Mutating a nanobody against an MdoG C-terminal domain protein

The target was a bacterial glucan biosynthesis periplasmic MdoG C-terminal domain-containing protein.

Target sequence: MPDQNPELGTVQATRTGIGGVVGQPRTYFSWRFAVDFSGGTLSMMDRHAGVEAVVSASRGEVELVSARPLHSINGFRAMFDLVPDDSTDPIDIRLYLRLGTQALTETWLYQYHPPAPEARPL

Starting nanobody, numbered sequentially rather than by an antibody scheme: QVQLQESGGGLVQAGGSLRLSCKASGIIFSIYDMTWYRQAPGKERELVALITSEGLPSTVDSVKGRFTISRDNVQNTVYLEMNNLKPEDTAVYYCNANRWELRIDYWGQGTQVTVSS

Backbone model:
């Protein structure tokens, strides 16, 4: 039999902005991503389930990774910060949500174009 | 030696279809994410599609609904089925095997896809 695709949650929104921890001084540049997922098995998840975000970037460093319920869409918000390297070349990023070994969402793909280092806030 | 060898490119009229293949050797294929990129002359290389080592596919918005990525872990091959091709899909298409968290990626040499109007 062919493999069946599980019903996967889909991306509802992508938001970006300056990274860091609110209320703390910033000592380096980072860029924050918030990616909202809903649908599929996410709509039936226990809100305290161990849903995690899996993030990889082709360059730079990924930090502050989280996945939290987002009640307004009956889904989850994944968040992470990217600390780009000194290049202005694009950085490819992928992200999805999982529970244990089970993928819960489609894979979000994004090509980030970092500003030149001299143009970065901080 | 790690080798990724693309095939299946060519000339096709708009609205047509092509299937690209990329055969991998020298890696444990099943643990790598596989990615297709493309690069048109004078443009930067852009991501097109990815399939995770677990077999979960994804495509960028510009080709969603027209392109399908799949993999065969027995044949160590990743595929890109391209339907309803448009002149703007003309590019060299590259296969990439990656484990970015380990700072590993490998590239094929590319295959030309040309879509005429």
């Amino acid at each position: 039999m062919p493999d069946q695709n599980p019903e996967l949650g889909t991306v509802q929104a992508t938001r970006t902005g300056i990274g860091g921890v609110v209320g703390q001084p910033r000592t380096y540049f980072s860029w924050r991503f918030a990616v909202d997922f809903s649908g599929g098995t996410l709509s039936m998840m226990d809100r305290h389930a161990g849903v995690e975000a899996v993030v990889s970037a082709s360059r730079g460093e990924v930090e502050l990774v989280s996945a939290r319920p987002l009640h307004s869409i009956n889904g989850f918000r994944a968040m992470f910060d990217l600390v780009p390297d000194d290049s202005t070349d694009p950085i490819d990023i992928r992200l999805y949500l999982r529970l244990g070994t089970q993928a819960l969402t489609e894979t979000w793909l994004y090509q980030y174009h970092p500003p030149a280092p001299e143009a970065r806030p901080l | 030696q790690v080798q990724l060898q693309e095939s299946g490119g060519g000339l096709v009229q708009a609205g047509g279809s092509l299937r690209l293949s990329c055969k991998a050797s020298g890696i444990i294929f099943s643990i790598y994410d596989m990615t297709w990129y493309r690069q048109a002359p004078g443009k930067e290389r852009e991501l097109v599609a990815l399939i995770t080592s677990e077999g979960l596919p994804s495509t960028v918005d510009s080709v969603k609904g027209r392109f399908t990525i799949s993999r065969d872990n027995v044949q160590n091959t990743v595929y890109l089925e391209m339907n309803n091709l448009k002149p703007e899909d003309t590019a060299v298409y590259y296969c990439n095997a990656n484990r970015w968290e380990l700072r590993i990626d490998y590239w094929g040499q590319g295959t030309q896809v040309t879509v005429s109007s």

All structures and effects on binding described here came from a prediction model, not from laboratory measurement.

The first mutant was E54I/W100I. Taken as a pair, the mutations appeared to strongly disfavor predicted binding relative to the starting design, the first incumbent. Binder E54 had only grazed target Y96, but W100, in CDR3, had lain against target S56, A57, S58, D92, I93 and R94. The mutant could not be placed reliably. Isoleucine probably could not cover the same surface as the broad tryptophan ring, although neither mutation was tested alone.

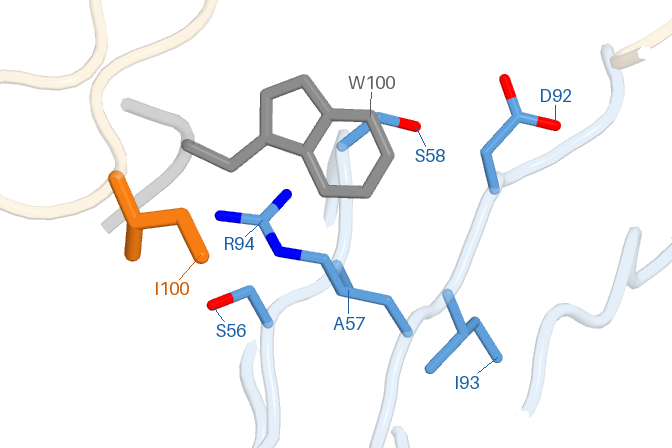
W100I on the incumbent's pose, with the old side chain gray, the new one orange, and target S56, A57, S58, D92, I93 and R94 blue. Dashes in these pictures mark polar contacts in a single prediction; the text counts only contacts that most of the models share.

With D33E/T52D/E54L, the complex was predicted to be much less stable. Binder D33, in CDR1, had formed a salt bridge with target R94, while T52 and E54, in CDR2, had brushed target T107 and Y96, respectively. No dependable pose emerged. Glutamate kept the charge at position 33, but its extra length may have misaligned the bridge, and either CDR2 mutation could also have contributed.

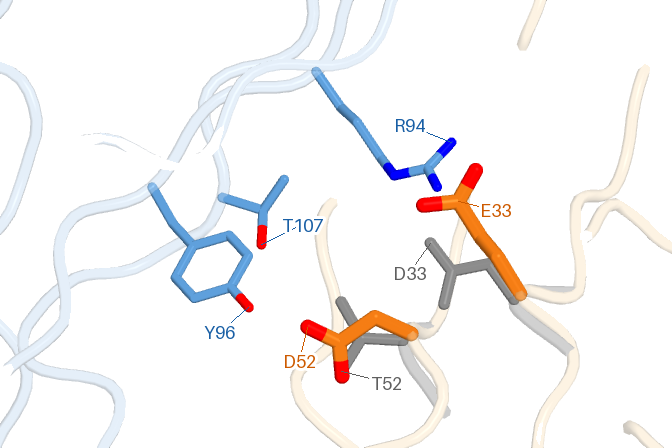
D33E and T52D on the incumbent's pose, with target R94, Y96 and T107.

Per the model, S58F probably impaired recognition of the target severely. This CDR2 serine had hydrogen-bonded to the backbone of target T107 and rested against T107 and L109. The mutant had no convincing binding mode, which suggested that a phenyl ring did not fit so close to the target's main chain.

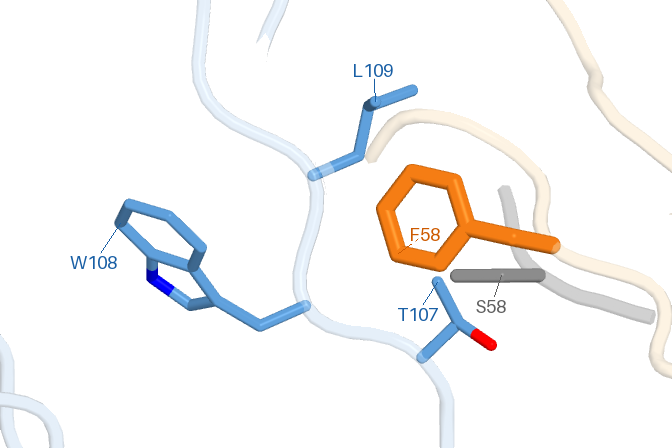
S58F beside target T107, W108 and L109.

E54D/L56S could be called a winner for predicted binding, and it became the incumbent. Where binder E54 had merely grazed target Y96, D54 hydrogen-bonded to it, packed against Y96 and T101, and formed a salt bridge with R98. Binder L56 had leaned on target A103, whereas S56 lay against Y96 and hydrogen-bonded with T105 and T107, largely through their backbone.

The pose shifted as well. Binder T52 settled against target Y96, and binder P57 met target L8 and paired its backbone with that of T107. In the framework, Y37 lost its hold on target D92, and E44 its hydrogen bond to target H113. A small polar residue at position 56 plausibly let CDR2 draw up against the target's loop, though this comparison did not separate the mutations.

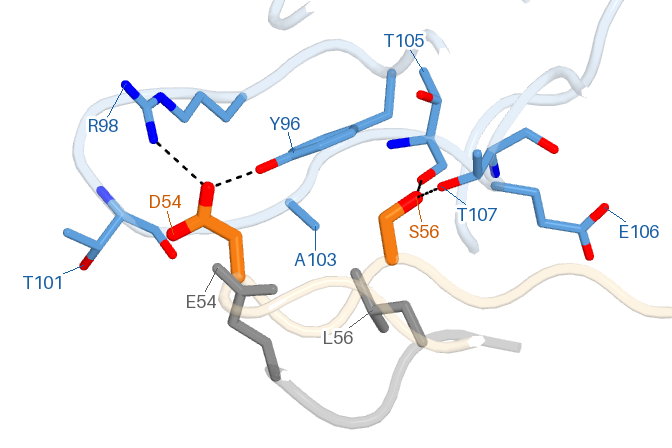
L56S and E54D among target Y96, R98, T101, A103, T105 and T107.

Taken together, D33N/P57Y/S58L appeared to disfavor binding in the model. The nanobody adopted a different pose, in which N33 had traded the salt bridge with target R94 for contact with M44. Binder positions 57 and 58 both left target T107, with Y57 lying on target D3, Q4 and N5, and L58 on P6 and T41. These new contacts evidently did not compensate for the old ones.

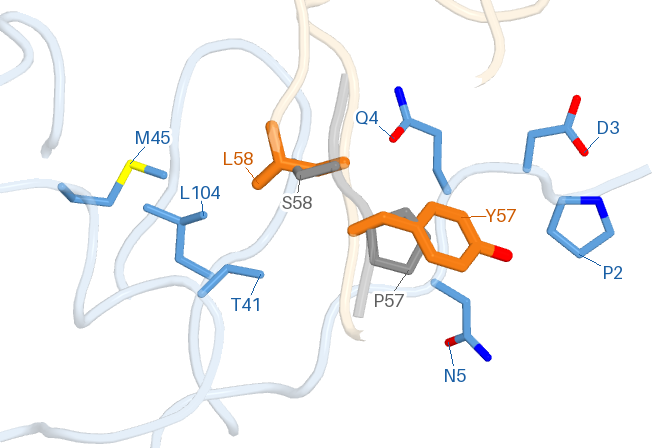
P57Y and S58L, with the incumbent laid onto the mutant's pose, near target D3, Q4, N5 and T41.

Once the binder acquired P57R/E101W, the modelled complex was far less stable. Binder R57 kept proline's contact with target L8 and its backbone bond to T107, and touched N5 in place of E106. In CDR3, W101 pressed against target S56, which E101 had only skimmed. Binder S56 lost a backbone hydrogen bond to target T107, but binder D54 gained one to target A103. These modest exchanges did not explain so large a decline.

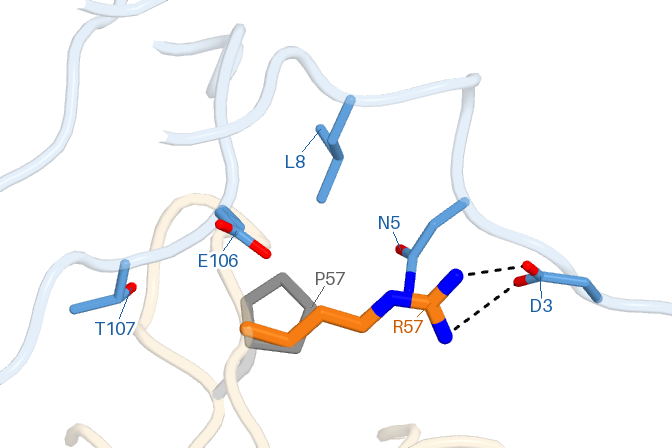
P57R with target N5, L8, E106 and T107.

According to the model, D33L/D54Y/N98Q probably weakened recognition greatly, and no reliable pose was found. Binder D33 and D54 had formed salt bridges with target R94 and R98, respectively, and binder N98 had hydrogen-bonded to R94. Depriving both arginines of their acidic partners was a likely cause, though the share of each mutation was unknown.

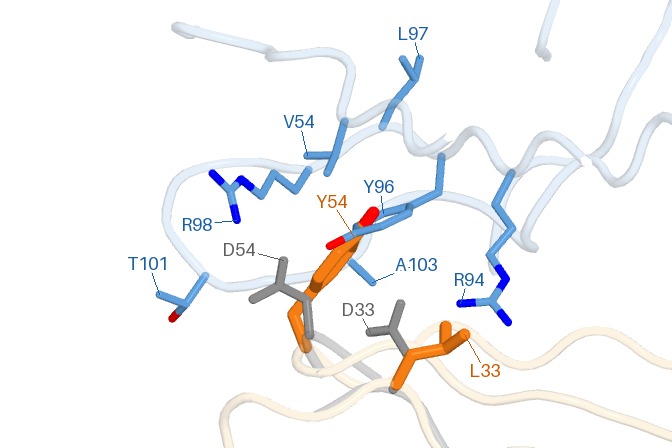
D54Y and D33L on the incumbent's pose, with target R94, Y96, R98 and T101.

T52D/R103S counted as a heavy loser for predicted binding. Binder T52 had packed against target Y96, and R103, in CDR3, had lightly touched the target stretch from A57 to G60. The mutant could not be positioned with confidence. A carboxylate at position 52 may have been costly to withdraw from water, but T52D was never tried alone, and losing the arginine may also have mattered.

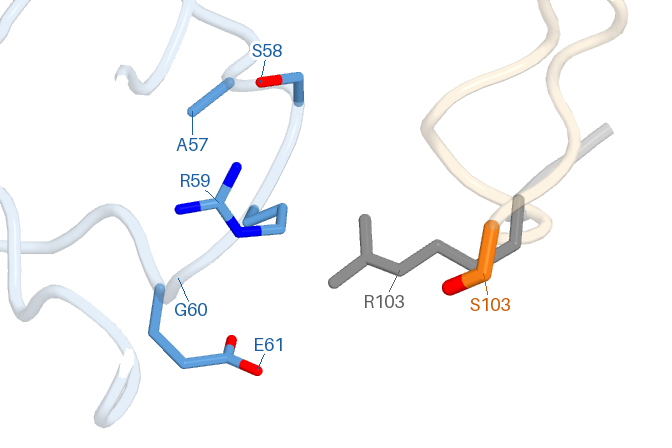
R103S near target A57, S58, R59, G60 and E61.

Taken as a set, D54E/S58G/E101S appeared to favor predicted binding, and this mutant became the incumbent. The restored E54 kept the hydrogen bond to target Y96 and the salt bridge with R98, and added packing against R98. Binder G58 gave up serine's hydrogen bond and only brushed target T107 and L109, while S101 made no lasting contact.

Elsewhere, framework Y37 regained its hydrogen bond to target D92 and L47 packed against target L109, although binder N98 lost its bond to R94 and W100 its contact with D92. Removing the side chain at position 58 may have let the framework approach more closely, but glycine was not tested separately.

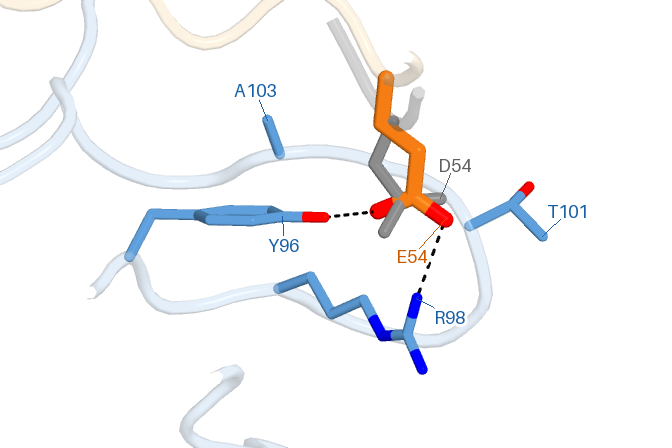
D54E with target Y96, R98, T101 and A103.

With T59S, the complex was expected to be about as stable as before, and the incumbent was retained. Binder T59 had only skimmed target L109, and serine made similarly faint contact with T107 and L109. The threonine methyl group seemed to matter little at this edge of CDR2.

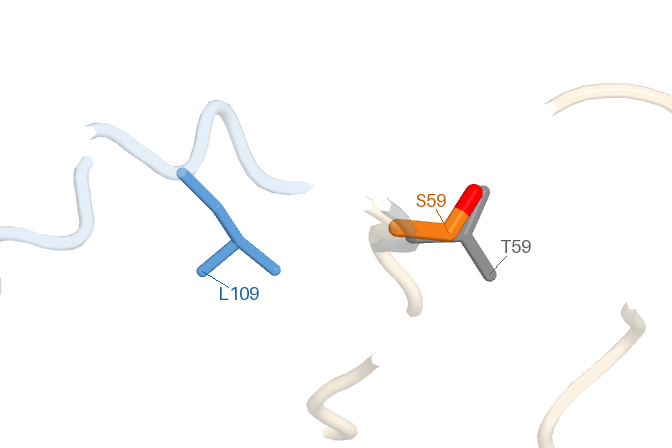
T59S beside target L109.

Per the model, P57K/R103N probably impaired recognition severely. Binder K57 kept the backbone bond to target T107 but lost proline's packing against L8, and binder T52 slipped off T107. In the incumbent, R103 had hydrogen-bonded to the backbone of target S58 and G60 and lain against R59, whereas N103 found no steady partner. Asparagine was probably too short to reach that loop, although either mutation could have driven the decline.

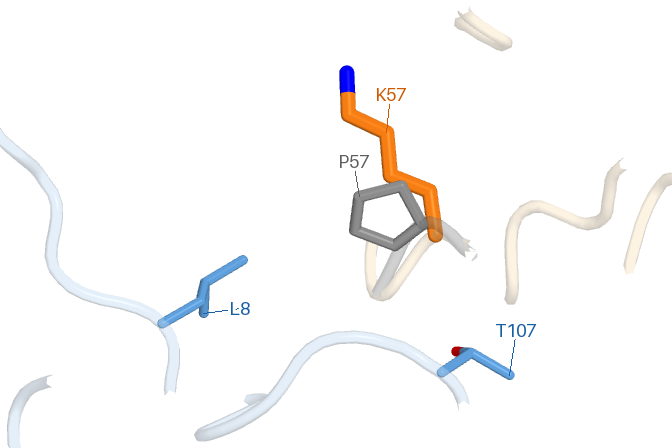
P57K with target L8 and T107.

L50K was, by a wide margin, a loser for predicted binding. This CDR2 leucine had nestled against target R94 and L109, and the lysine mutant gave no trustworthy pose. Lysine would have put a positive charge beside both an arginine and a nonpolar side chain, so repulsion and lost hydrophobic packing were likely explanations.

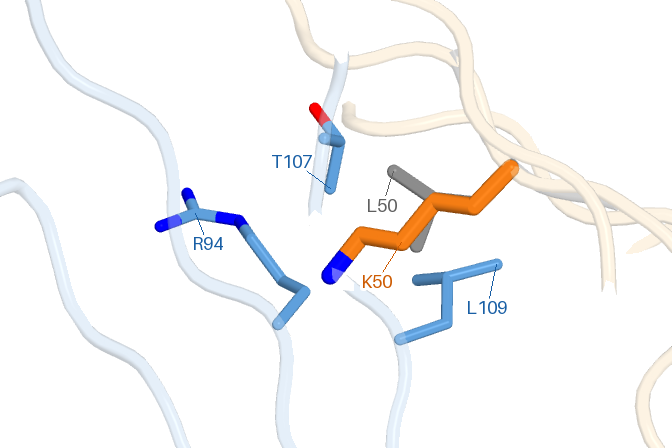
L50K on the incumbent's pose, with target R94, T107 and L109.

Taken on its own, S101E appeared to favor binding in the model, and this reversion was carried into the new incumbent. Serine had made no steady contact, and glutamate only grazed target S56, so direct contacts did not explain the gain. Binder Y37, L47 and W100 all gained packing against target D92, while R103 lost its bond to the backbone of target S58. Glutamate may have acted indirectly, through the seating of CDR3 or a longer-range attraction to target R94, its salt-bridge partner in the starting design.

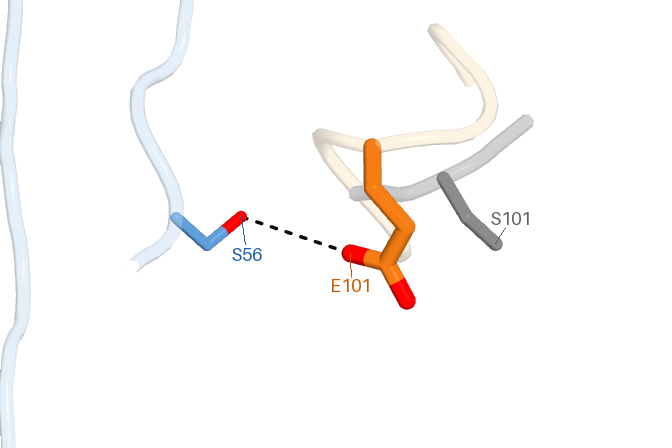
S101E beside target S56.

When the binder acquired D33N, the predicted complex became much less stable. N33 still lay against target R94, but the salt bridge was gone, as was the packing of binder Y37 on target D92 and of binder T52 on target T107. Because asparagine is nearly the size of aspartate but neutral, this was the clearest evidence that the charge itself mattered.

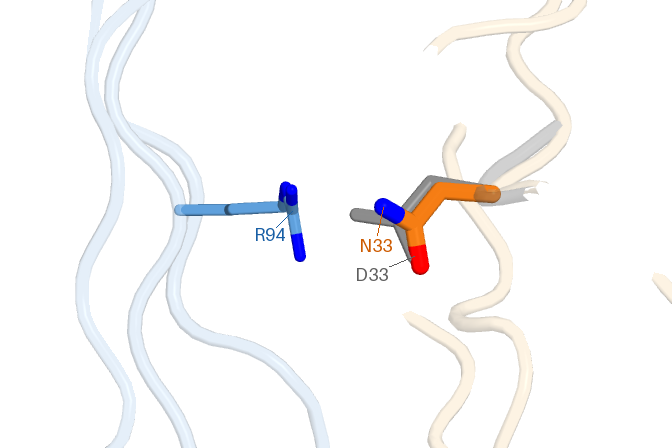
D33N beside target R94.

In the model, L50I/P57A/G58L probably damaged recognition badly, leaving no credible pose. Binder L50 had packed against target R94 and L109, P57 had engaged L8 and T107, and G58 had lain lightly by T107 and L109. Crowding at position 58 would agree with the S58F result, but altered branching at 50 and loss of the proline ring were also possible causes.

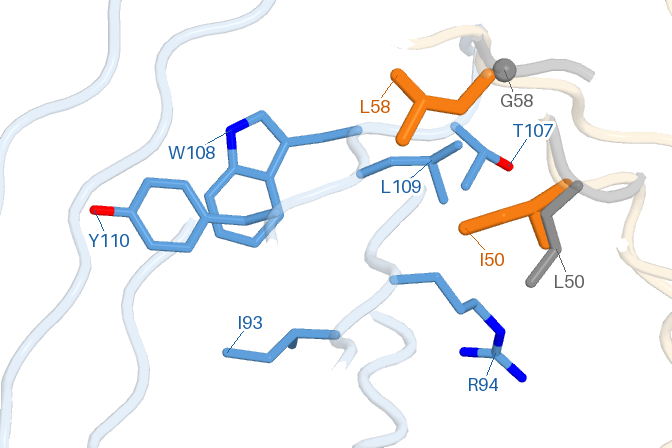
L50I and G58L on the incumbent's pose, with target R94, T107, W108 and L109.

D33T/E101Y ranked as a heavy loser for predicted binding. Binder D33 had paired with target R94, and E101 had just reached target S56. The mutant lacked both negative charges and could not be placed reliably. Given the D33N result, neutralizing position 33 might have been enough, and the effect of the tyrosine remained unknown.

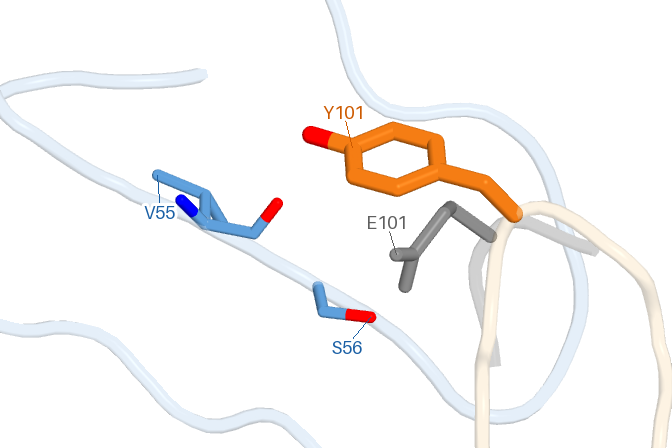
E101Y on the incumbent's pose, with target V55 and S56.

By itself, P57N appeared to disfavor predicted binding. Asparagine preserved the backbone pairing with target T107 and added a hydrogen bond to that residue, and binder K64 gained a salt bridge with target E106. However, position 57 no longer packed against target L8, nor T52 against T107, nor E54 against T101. Proline's rigid, nonpolar ring seemed to be worth more than the added polar contacts.

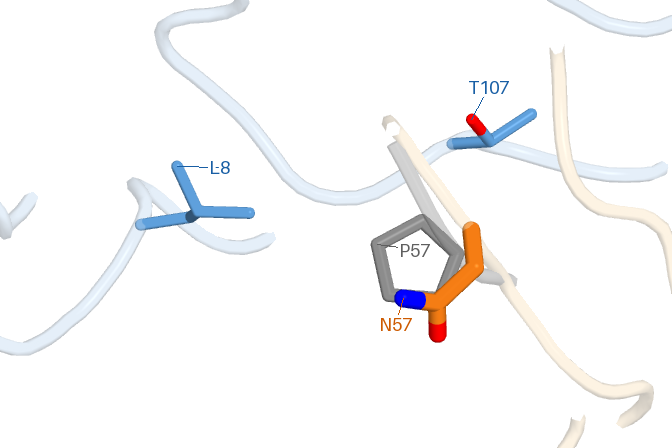
P57N with target L8 and T107.

With T52R, the complex was computed to be far less stable. Threonine had fitted against target Y96 and T107, whereas arginine kept only the Y96 packing and brought its positive charge close to target R94. Binder E54 lost its salt bridge with target R98, and binder S56 its packing on Y96. Repulsion and bulk probably unsettled CDR2, outweighing gains such as a salt bridge from binder K64 to target E106.

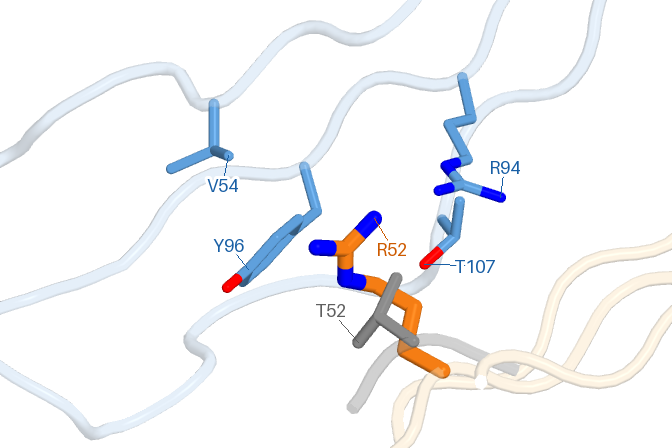
T52R among target V54, R94, Y96 and T107.

The best design overall was the incumbent established by S101E. Because positions 54 and 101 had both returned to glutamate, it differed from the start only by L56S/S58G, yet its predicted binding was far better and its interface was modelled with confidence.

Final nanobody: QVQLQESGGGLVQAGGSLRLSCKASGIIFSIYDMTWYRQAPGKERELVALITSEGSPGTVDSVKGRFTISRDNVQNTVYLEMNNLKPEDTAVYYCNANRWELRIDYWGQGTQVTVSS

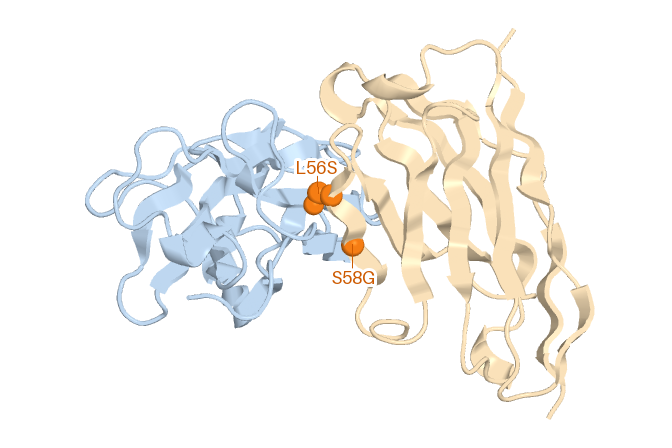
The final complex, with the target pale blue, the binder pale orange and the mutated positions, L56S/S58G, as orange spheres.

The predictions favored a binder that met the target's arginines with acids: aspartate at position 33 for target R94, and glutamate or aspartate at 54 for target R98 and Y96. They also favored a compact CDR2, with leucine at 50 against target R94 and L109, threonine at 52 against Y96 and T107, serine at 56 bonding to T105 and T107, proline at 57 against L8, and a very small residue, glycine in the best design, at 58.

In CDR3, the favored design spread W100 over target S56 to S58, D92 and I93, reached target G60 and E61 with the long, basic R103, and kept E101 despite its scant contact. Framework Y37, L47 and V60 completed the interface around target D92 and L109, while position 59 accepted either threonine or serine. The predictions argued most directly against neutralizing position 33, placing a positive charge at 50 or 52, giving up the proline at 57, and adding bulk at 58. Replacements of W100 and R103 were also disfavored, though only tested alongside other mutations.